Nanobody design against a DUF7344 domain-containing protein from Salinigranum

The surface this nanobody covers is mostly helical, with neighbouring loops at its edges. The target is a DUF7344 domain-containing protein from Salinigranum, possibly just one domain of it. Every structure and effect on binding described here comes from computation rather than experiment.

Target sequence: MSSHSATVDAQLPTTETGLTADELFGVITTARRRNVLSVLSRHEGSVTLASLASTLEAGDSGQWSTPSVTLHHLVLPELERTNLVNRDGDAVVLTDGGESVAAWLDAVEAS

Starting nanobody (VHH) sequence: DVQLQASGGGSVQAGGSLRLSCVASQNLPNSYIRGWYRQVPGSQRERVALIIGSLTYYAGSVEGRFTISRDNAKNSIYLQMNNLKPEDSAVYYCRADGSNDYWGQGTQVTVSS

Structure prediction before any mutation:
Amino acid sequence: MSSHSATVDAQLPTTETGLTADELFGVITTARRRNVLSVLSRHEGSVTLASLASTLEAGDSGQWSTPSVTLHHLVLPELERTNLVNRDGDAVVLTDGGESVAAWLDAVEAS
Amino acid sequence: DVQLQASGGGSVQAGGSLRLSCVASQNLPNSYIRGWYRQVPGSQRERVALIIGSLTYYAGSVEGRFTISRDNAKNSIYLQMNNLKPEDSAVYYCRADGSNDYWGQGTQVTVSS
């Protein structure tokens, strides 16, 4: 049963992403994945991997000790597998599903 | 650094209730995903209940029986466990996952038939 305390009804974006609730929570329970979605949602269009790594390192309190390696091996593969981000060469961009998850996270945190 | 202390475990007969508490040593932002996991020996930890902001999530096996809640004034989350079953027996761990990932030490729950 979802908790009700804000204007956003607590509907996970399962339709928008094609993911079950369990899959969505499995993806977002990792802070690094949420952080990537958040950074990408604040940019219009794509972000290079190098720029994303620099932004995450500069803005985070030690969670990102080797951000290029962590992004490449641990964080981006799962976000790509679940179709929340895409890569096109060096560029990383939110999919429509990824934008829906980022918006939902913002709404939940604002409540 | 944040410390999480879980408490409230114990032994109870099937059908009974327990309430677990997890206090953090300092305030954590609502952006942290907090929750409860459980583990029986030889198995992986499984998600039981999560809370982020005001949104809650429950594993299907506990939905309708367990309720997670948060009290920010006390830096705490709780898990109210009603209508307990023997299969709920496990070590319960609390977690706070945000800019850092913190785990509590665990508290044993034993439900006898």

Residues are numbered sequentially along each chain, not by an antibody scheme. Each round tests a binder mutation against the parent sequence, meaning the best design so far. The starting design has no reliably modelled position on the target.

Round 1. If the binder is given L55H, in CDR2, it is predicted to bind better. The complex now takes a defined pose, with His55 lying against the target's Trp104. A flat, polar ring may suit that indole better than leucine does, although there are no dependable earlier contacts to compare. L55H enters the parent sequence.

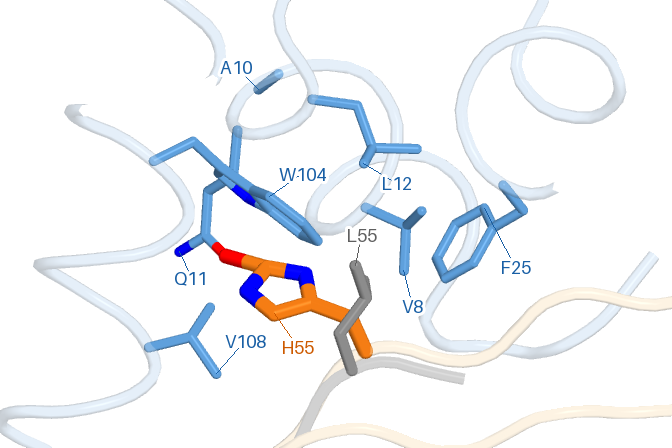
L55H near target residues including Ala10, Gln11, Leu12 and Trp104, with the old side chain gray, the new one orange and the target's residues blue. In every panel, a dashed line is a polar contact in that particular model; the text follows the consensus of the predictions, so the two can differ.

Round 2. With R95G, in CDR3, predicted binding worsens. Arg95 only grazes the target's Thr29, yet the glycine variant has no dependable pose. So light a contact hardly explains this, and the arginine may also support the shape of CDR3. The mutation is dropped.

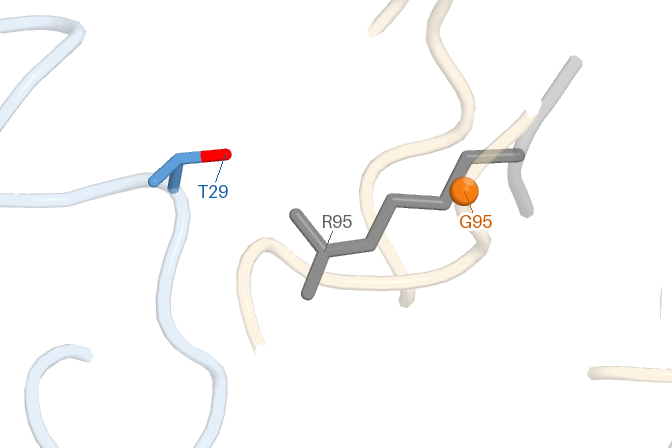
R95G and the target's Thr29.

Round 3. D97T, in CDR3, is predicted to be detrimental to binding. Asp97 forms a salt bridge with the target's Arg34 and also hydrogen-bonds to it through its own backbone. Threonine has no charge to pair with arginine, which plausibly explains why the pose becomes uncertain. Asp97 stays.

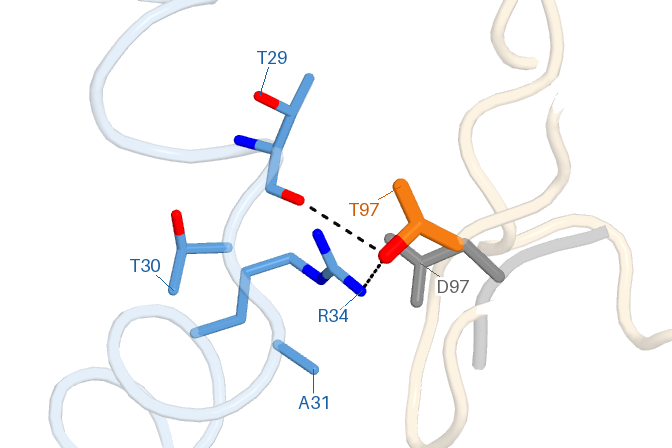
D97T with the target's Thr29, Thr30, Ala31 and Arg34.

Round 4. Given I33R, in CDR1, the binder is expected to bind far worse. Ile33 rests against the target's Ile28, Thr29 and Arg34, whereas the arginine variant cannot be placed reliably. A long cation probably fits poorly in this partly nonpolar spot beside another positive charge. Ile33 is retained.

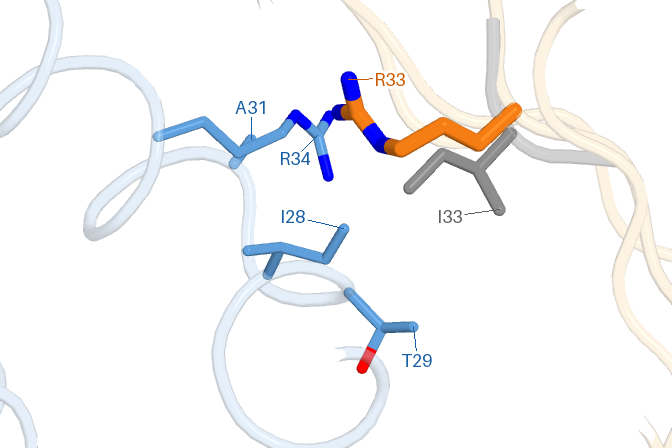
I33R overlaid on the earlier pose, with the target's Ile28, Thr29, Ala31 and Arg34.

Round 5. Under G98H, in CDR3, predicted binding holds about level. Gly98 skims the target's Ala31 and Arg34. His98 hydrogen-bonds to the target's Glu109 and, through its backbone, to Arg34. The binder's Ser31 also gains a bond to Glu109, but its Asp97 loses the backbone bond to Arg34. Gains and losses may cancel, and the parent sequence is unchanged.

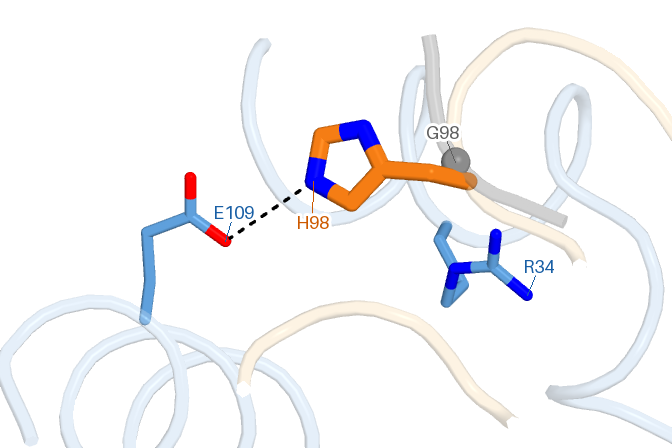
G98H with the target's Arg34 and Glu109.

Round 6. G98W is expected to weaken binding relative to the parent sequence. Trp98 leans on the target's Thr29 and the pose shifts. The binder's Tyr57 gives up its hydrogen bond and packing with the target's Asp22 and meets Leu12 instead, while binder Asp97 loses its backbone bond to Arg34. Histidine is tolerated here, so the larger indole seems to need more room than the site offers. Gly98 stays.

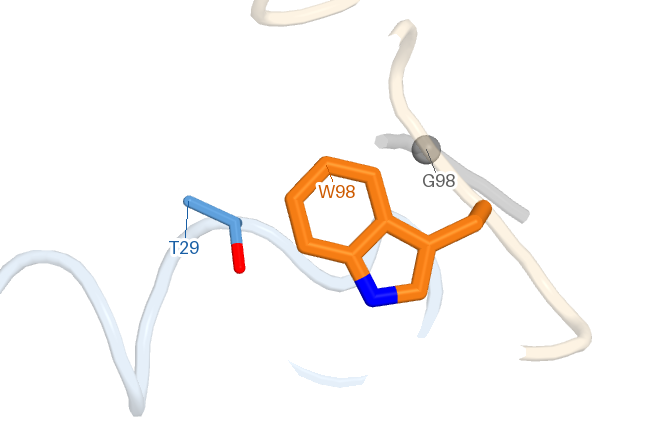
G98W and the target's Thr29, with the old binder overlaid on the new pose.

Round 7. If the binder takes Y57W, in CDR2, it is expected to bind better. Tyr57 contacts the target's Ala21, Asp22 and Phe25 and hydrogen-bonds to Asp22, while Trp57 keeps only the packing on Asp22 and Phe25. In CDR1, Asn30 now meets the target's Val108 and Ser31 hydrogen-bonds to its Glu109. The binder's framework Arg47 loses its salt bridge and hydrogen bond to Asp22. A broader ring on Phe25, together with the new CDR1 contacts, appears to outweigh these losses. Y57W is carried forward.

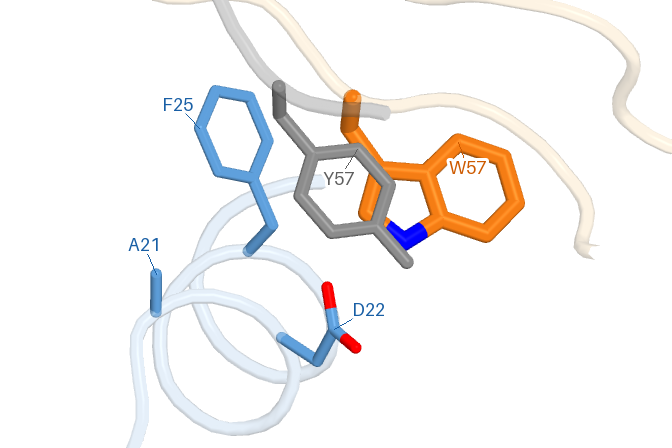
Y57W with the target's Ala21, Asp22 and Phe25.

Round 8. With N100G, in CDR3, predicted binding improves. Both asparagine and glycine merely brush the target's Gln63, so the contacts offer no explanation. Glycine may let the loop adopt a more comfortable backbone shape. N100G joins the parent sequence.

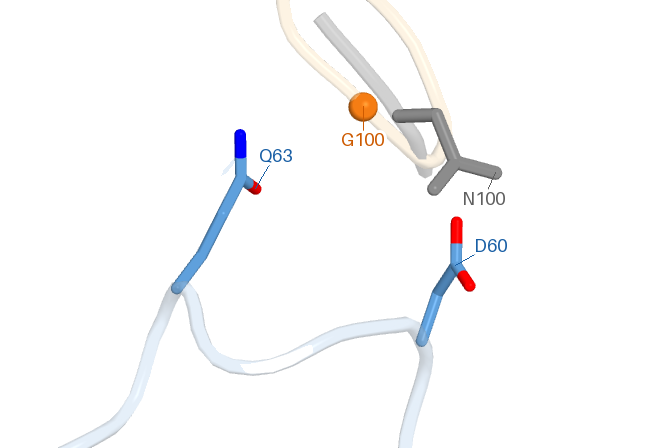
N100G with the target's Asp60 and Gln63.

Round 9. I52L, in CDR2, is computed to be unfavorable for binding. Leucine touches the same target residues as isoleucine: Phe25, Trp104 and Val108. The contacts therefore leave the result unexplained, though isoleucine's branch near the backbone may fit this hydrophobic patch more snugly. Ile52 is kept.

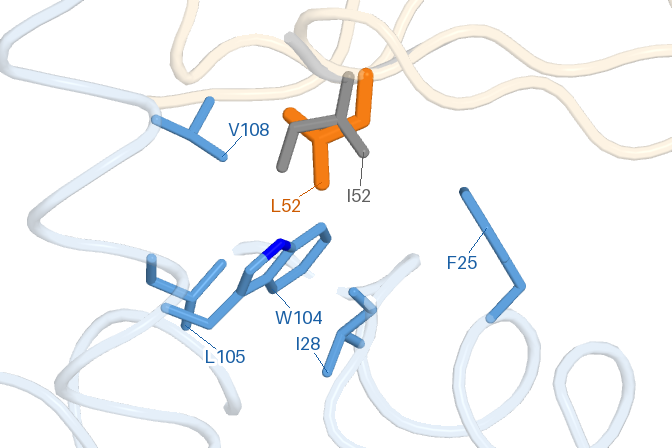
I52L with the target's Phe25, Ile28, Trp104, Leu105 and Val108.

Round 10. Given L50I, in CDR2, the binder is predicted to bind worse. Ile50 keeps leucine's contact with the target's Phe25 and adds Thr29, but the binder's Asn30 comes away from Val108. The different branching may nudge the binder enough to offset the extra contact. Leu50 stays.

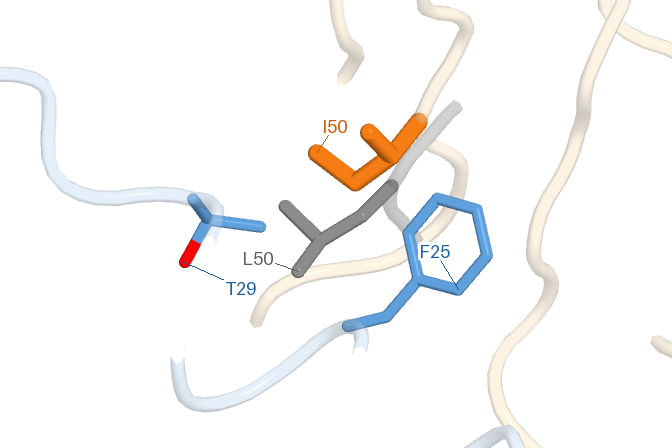
L50I with the target's Phe25 and Thr29.

Round 11. Under P29V, in CDR1, predicted binding is about the same. Proline just reaches the target's Glu109, and valine makes no lasting contact. The binder's Ile33 trades the target's Ile28 for Phe25, while binder Asn30 and Ile52 lose Val108 and Trp104 respectively. The position seems peripheral and the rearrangement tolerable. The mutation is not adopted.

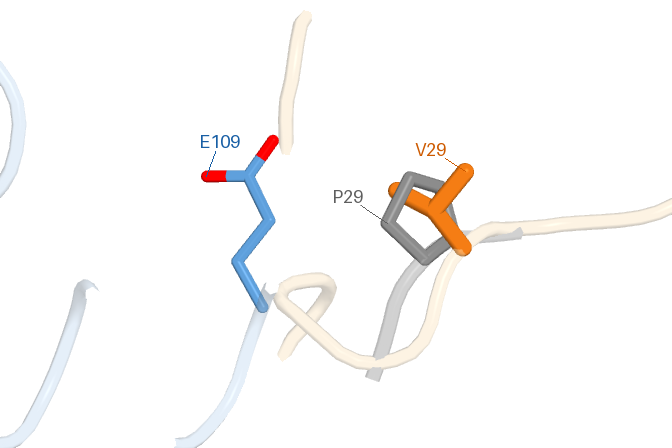
P29V and the target's Glu109.

Round 12. D97R is predicted to be severely detrimental to binding. In the current parent sequence, Asp97 pairs with the target's Arg34, packs against Ala31 and hydrogen-bonds to the Ala31 backbone. With arginine, no reliable pose remains. Reversing the charge presumably turns attraction to Arg34 into repulsion, and the mutation is discarded.

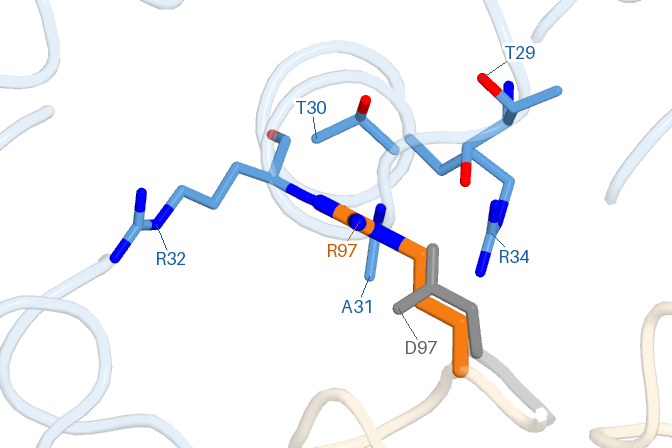
D97R overlaid on the earlier pose, with the target's Thr29, Thr30, Ala31, Arg32 and Arg34.

Round 13. If the binder is given S99R, in CDR3, it is expected to bind much as before. Serine sits loosely by the target's Asp60, Ser61 and Gln63, and arginine only grazes Asp60 and Gln63, forming no salt bridge. The binder's Asn30 gains a hydrogen bond to the target's Ser111, while binder Ser54 loses one to Asp9. A nearby acid alone seems too little to reward an added positive charge. Ser99 remains.

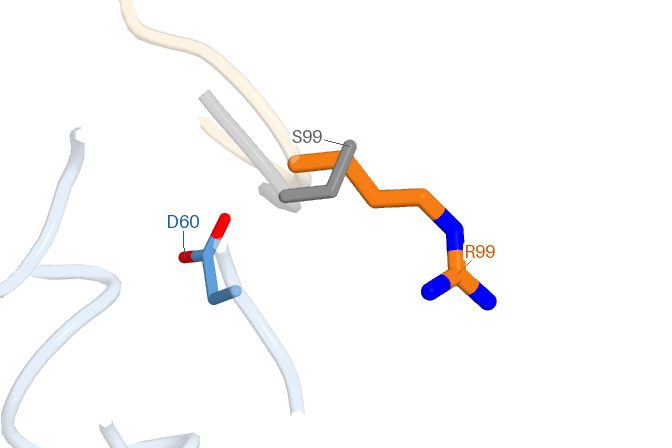
S99R and the target's Asp60.

Round 14. With D97N, predicted binding worsens. Asn97 still hydrogen-bonds to the target's Arg34 and Ala31 backbone, but the salt bridge and the packing on Ala31 are gone, and the binder's Asn30 loses Val108. Asparagine is nearly the shape of aspartate, so this result, along with the threonine and arginine results, suggests that the negative charge itself matters. Asp97 is retained.

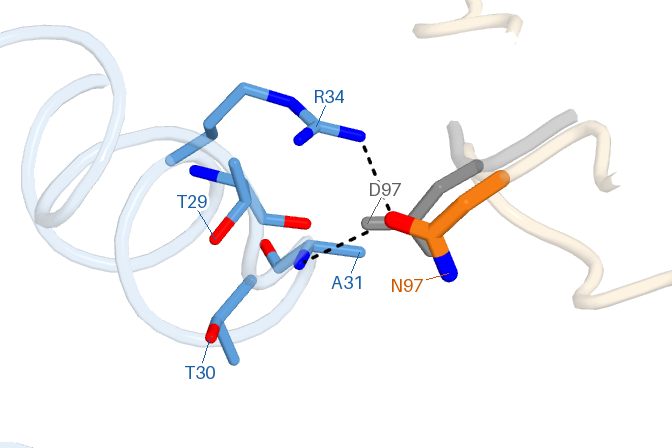
D97N with the target's Thr29, Thr30, Ala31 and Arg34.

Round 15. R95S is expected to reduce binding. Serine lacks even arginine's light touch on the target's Thr29, and the pose moves. The binder's Arg47, Ser54 and His55 gain contacts with the target's Asp22, Ser111 and Ala10 respectively. However, binder Ile52 leaves Phe25 and Trp104, and Asn30 leaves Val108. As with glycine, shortening this side chain seems to unsettle the wider interface. Arg95 stays.

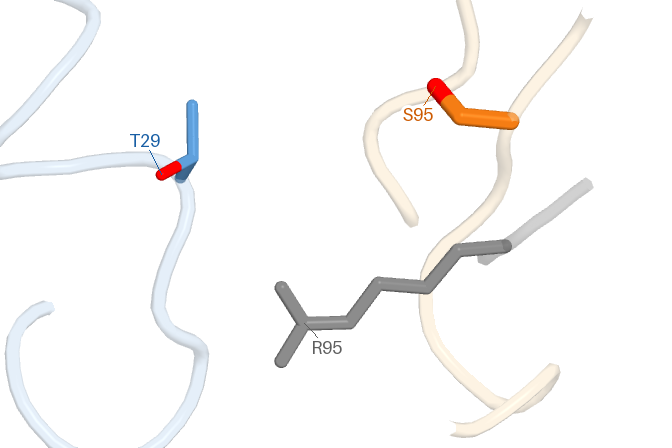
R95S and the target's Thr29.

Round 16. Given I52Q, the binder is expected to bind far worse. The pose becomes uncertain once a polar amide replaces the isoleucine that sits against the target's Phe25, Trp104 and Val108. Together with the milder loss from leucine, this suggests that the patch needs nonpolar character first and the matching shape second. Ile52 is kept.

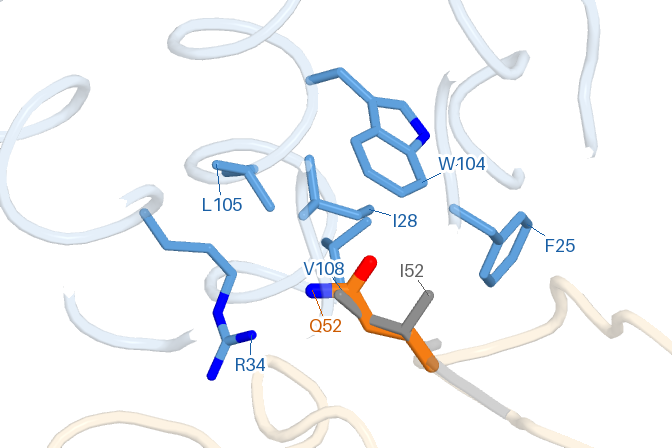
I52Q overlaid on the earlier pose, with the target's Phe25, Ile28, Arg34, Trp104, Leu105 and Val108.

Round 17. With I33L, predicted binding improves. Leu33 touches the target's Ile28, Thr29 and Arg34 more lightly than isoleucine does. Meanwhile the binder's Ile52 reaches Ile28, Arg95 hydrogen-bonds to the Thr29 backbone and Asp97 packs against Thr30. Binder Asn30 and His55 lose the target's Val108 and Leu12 respectively. Unlike arginine, leucine keeps the site nonpolar, and its shape may let its neighbours settle closer. I33L is carried forward.

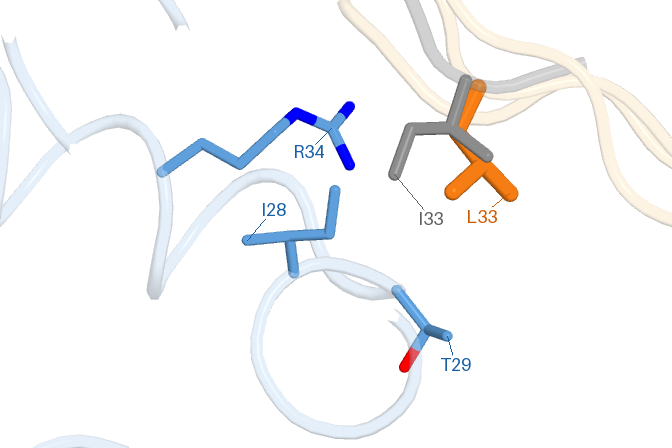
I33L with the target's Ile28, Thr29 and Arg34.

The best design overall combines I33L, L55H, Y57W and N100G. It has a confidently modelled interface and is predicted to bind far better than the start.

Final sequence: DVQLQASGGGSVQAGGSLRLSCVASQNLPNSYLRGWYRQVPGSQRERVALIIGSHTWYAGSVEGRFTISRDNAKNSIYLQMNNLKPEDSAVYYCRADGSGDYWGQGTQVTVSS

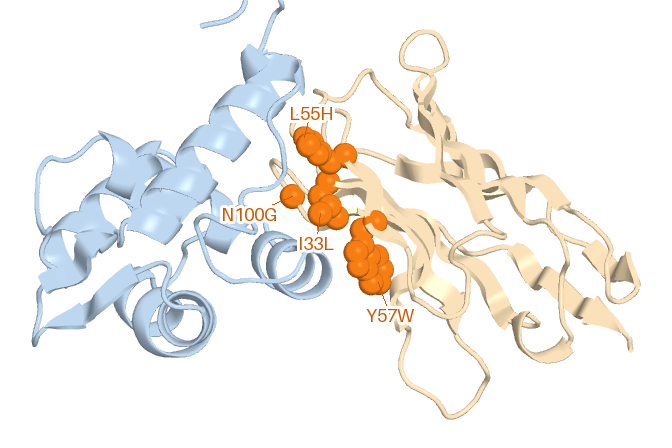
The whole final complex, with the target pale blue, the binder pale orange and the side chains that differ from the start as orange spheres.

For this target, the predictions favor a hydrophobic and aromatic CDR2 over the patch around Phe25. In the final model, the binder's Leu50, Ile52 and Trp57 all contact that ring. Ile52 also reaches the target's Ile28, Arg34 and Val108, and Trp57 hydrogen-bonds to Asp22. The binder's His55 supplies a polar ring that packs against the target's Gln11 and Trp104 and hydrogen-bonds to Trp104 and the Ala10 backbone.

In CDR3, the predictions favor aspartate at 97 to pair with the target's Arg34, arginine at 95 to reach the Thr29 backbone, and glycine at 100. In CDR1 they favor leucine at 33, while the binder's Asn30 and Ser31 add hydrogen bonds to the target's Ser111 and Glu109. The binder tolerates valine at 29, histidine at 98 and arginine at 99, with no clear gain.

The changes to avoid most, by these predictions, are arginine at binder position 33 or 97 and glutamine at 52. Neutralizing 97, shortening 95, placing tryptophan at 98, and exchanging leucine and isoleucine at either 50 or 52 are also disfavored.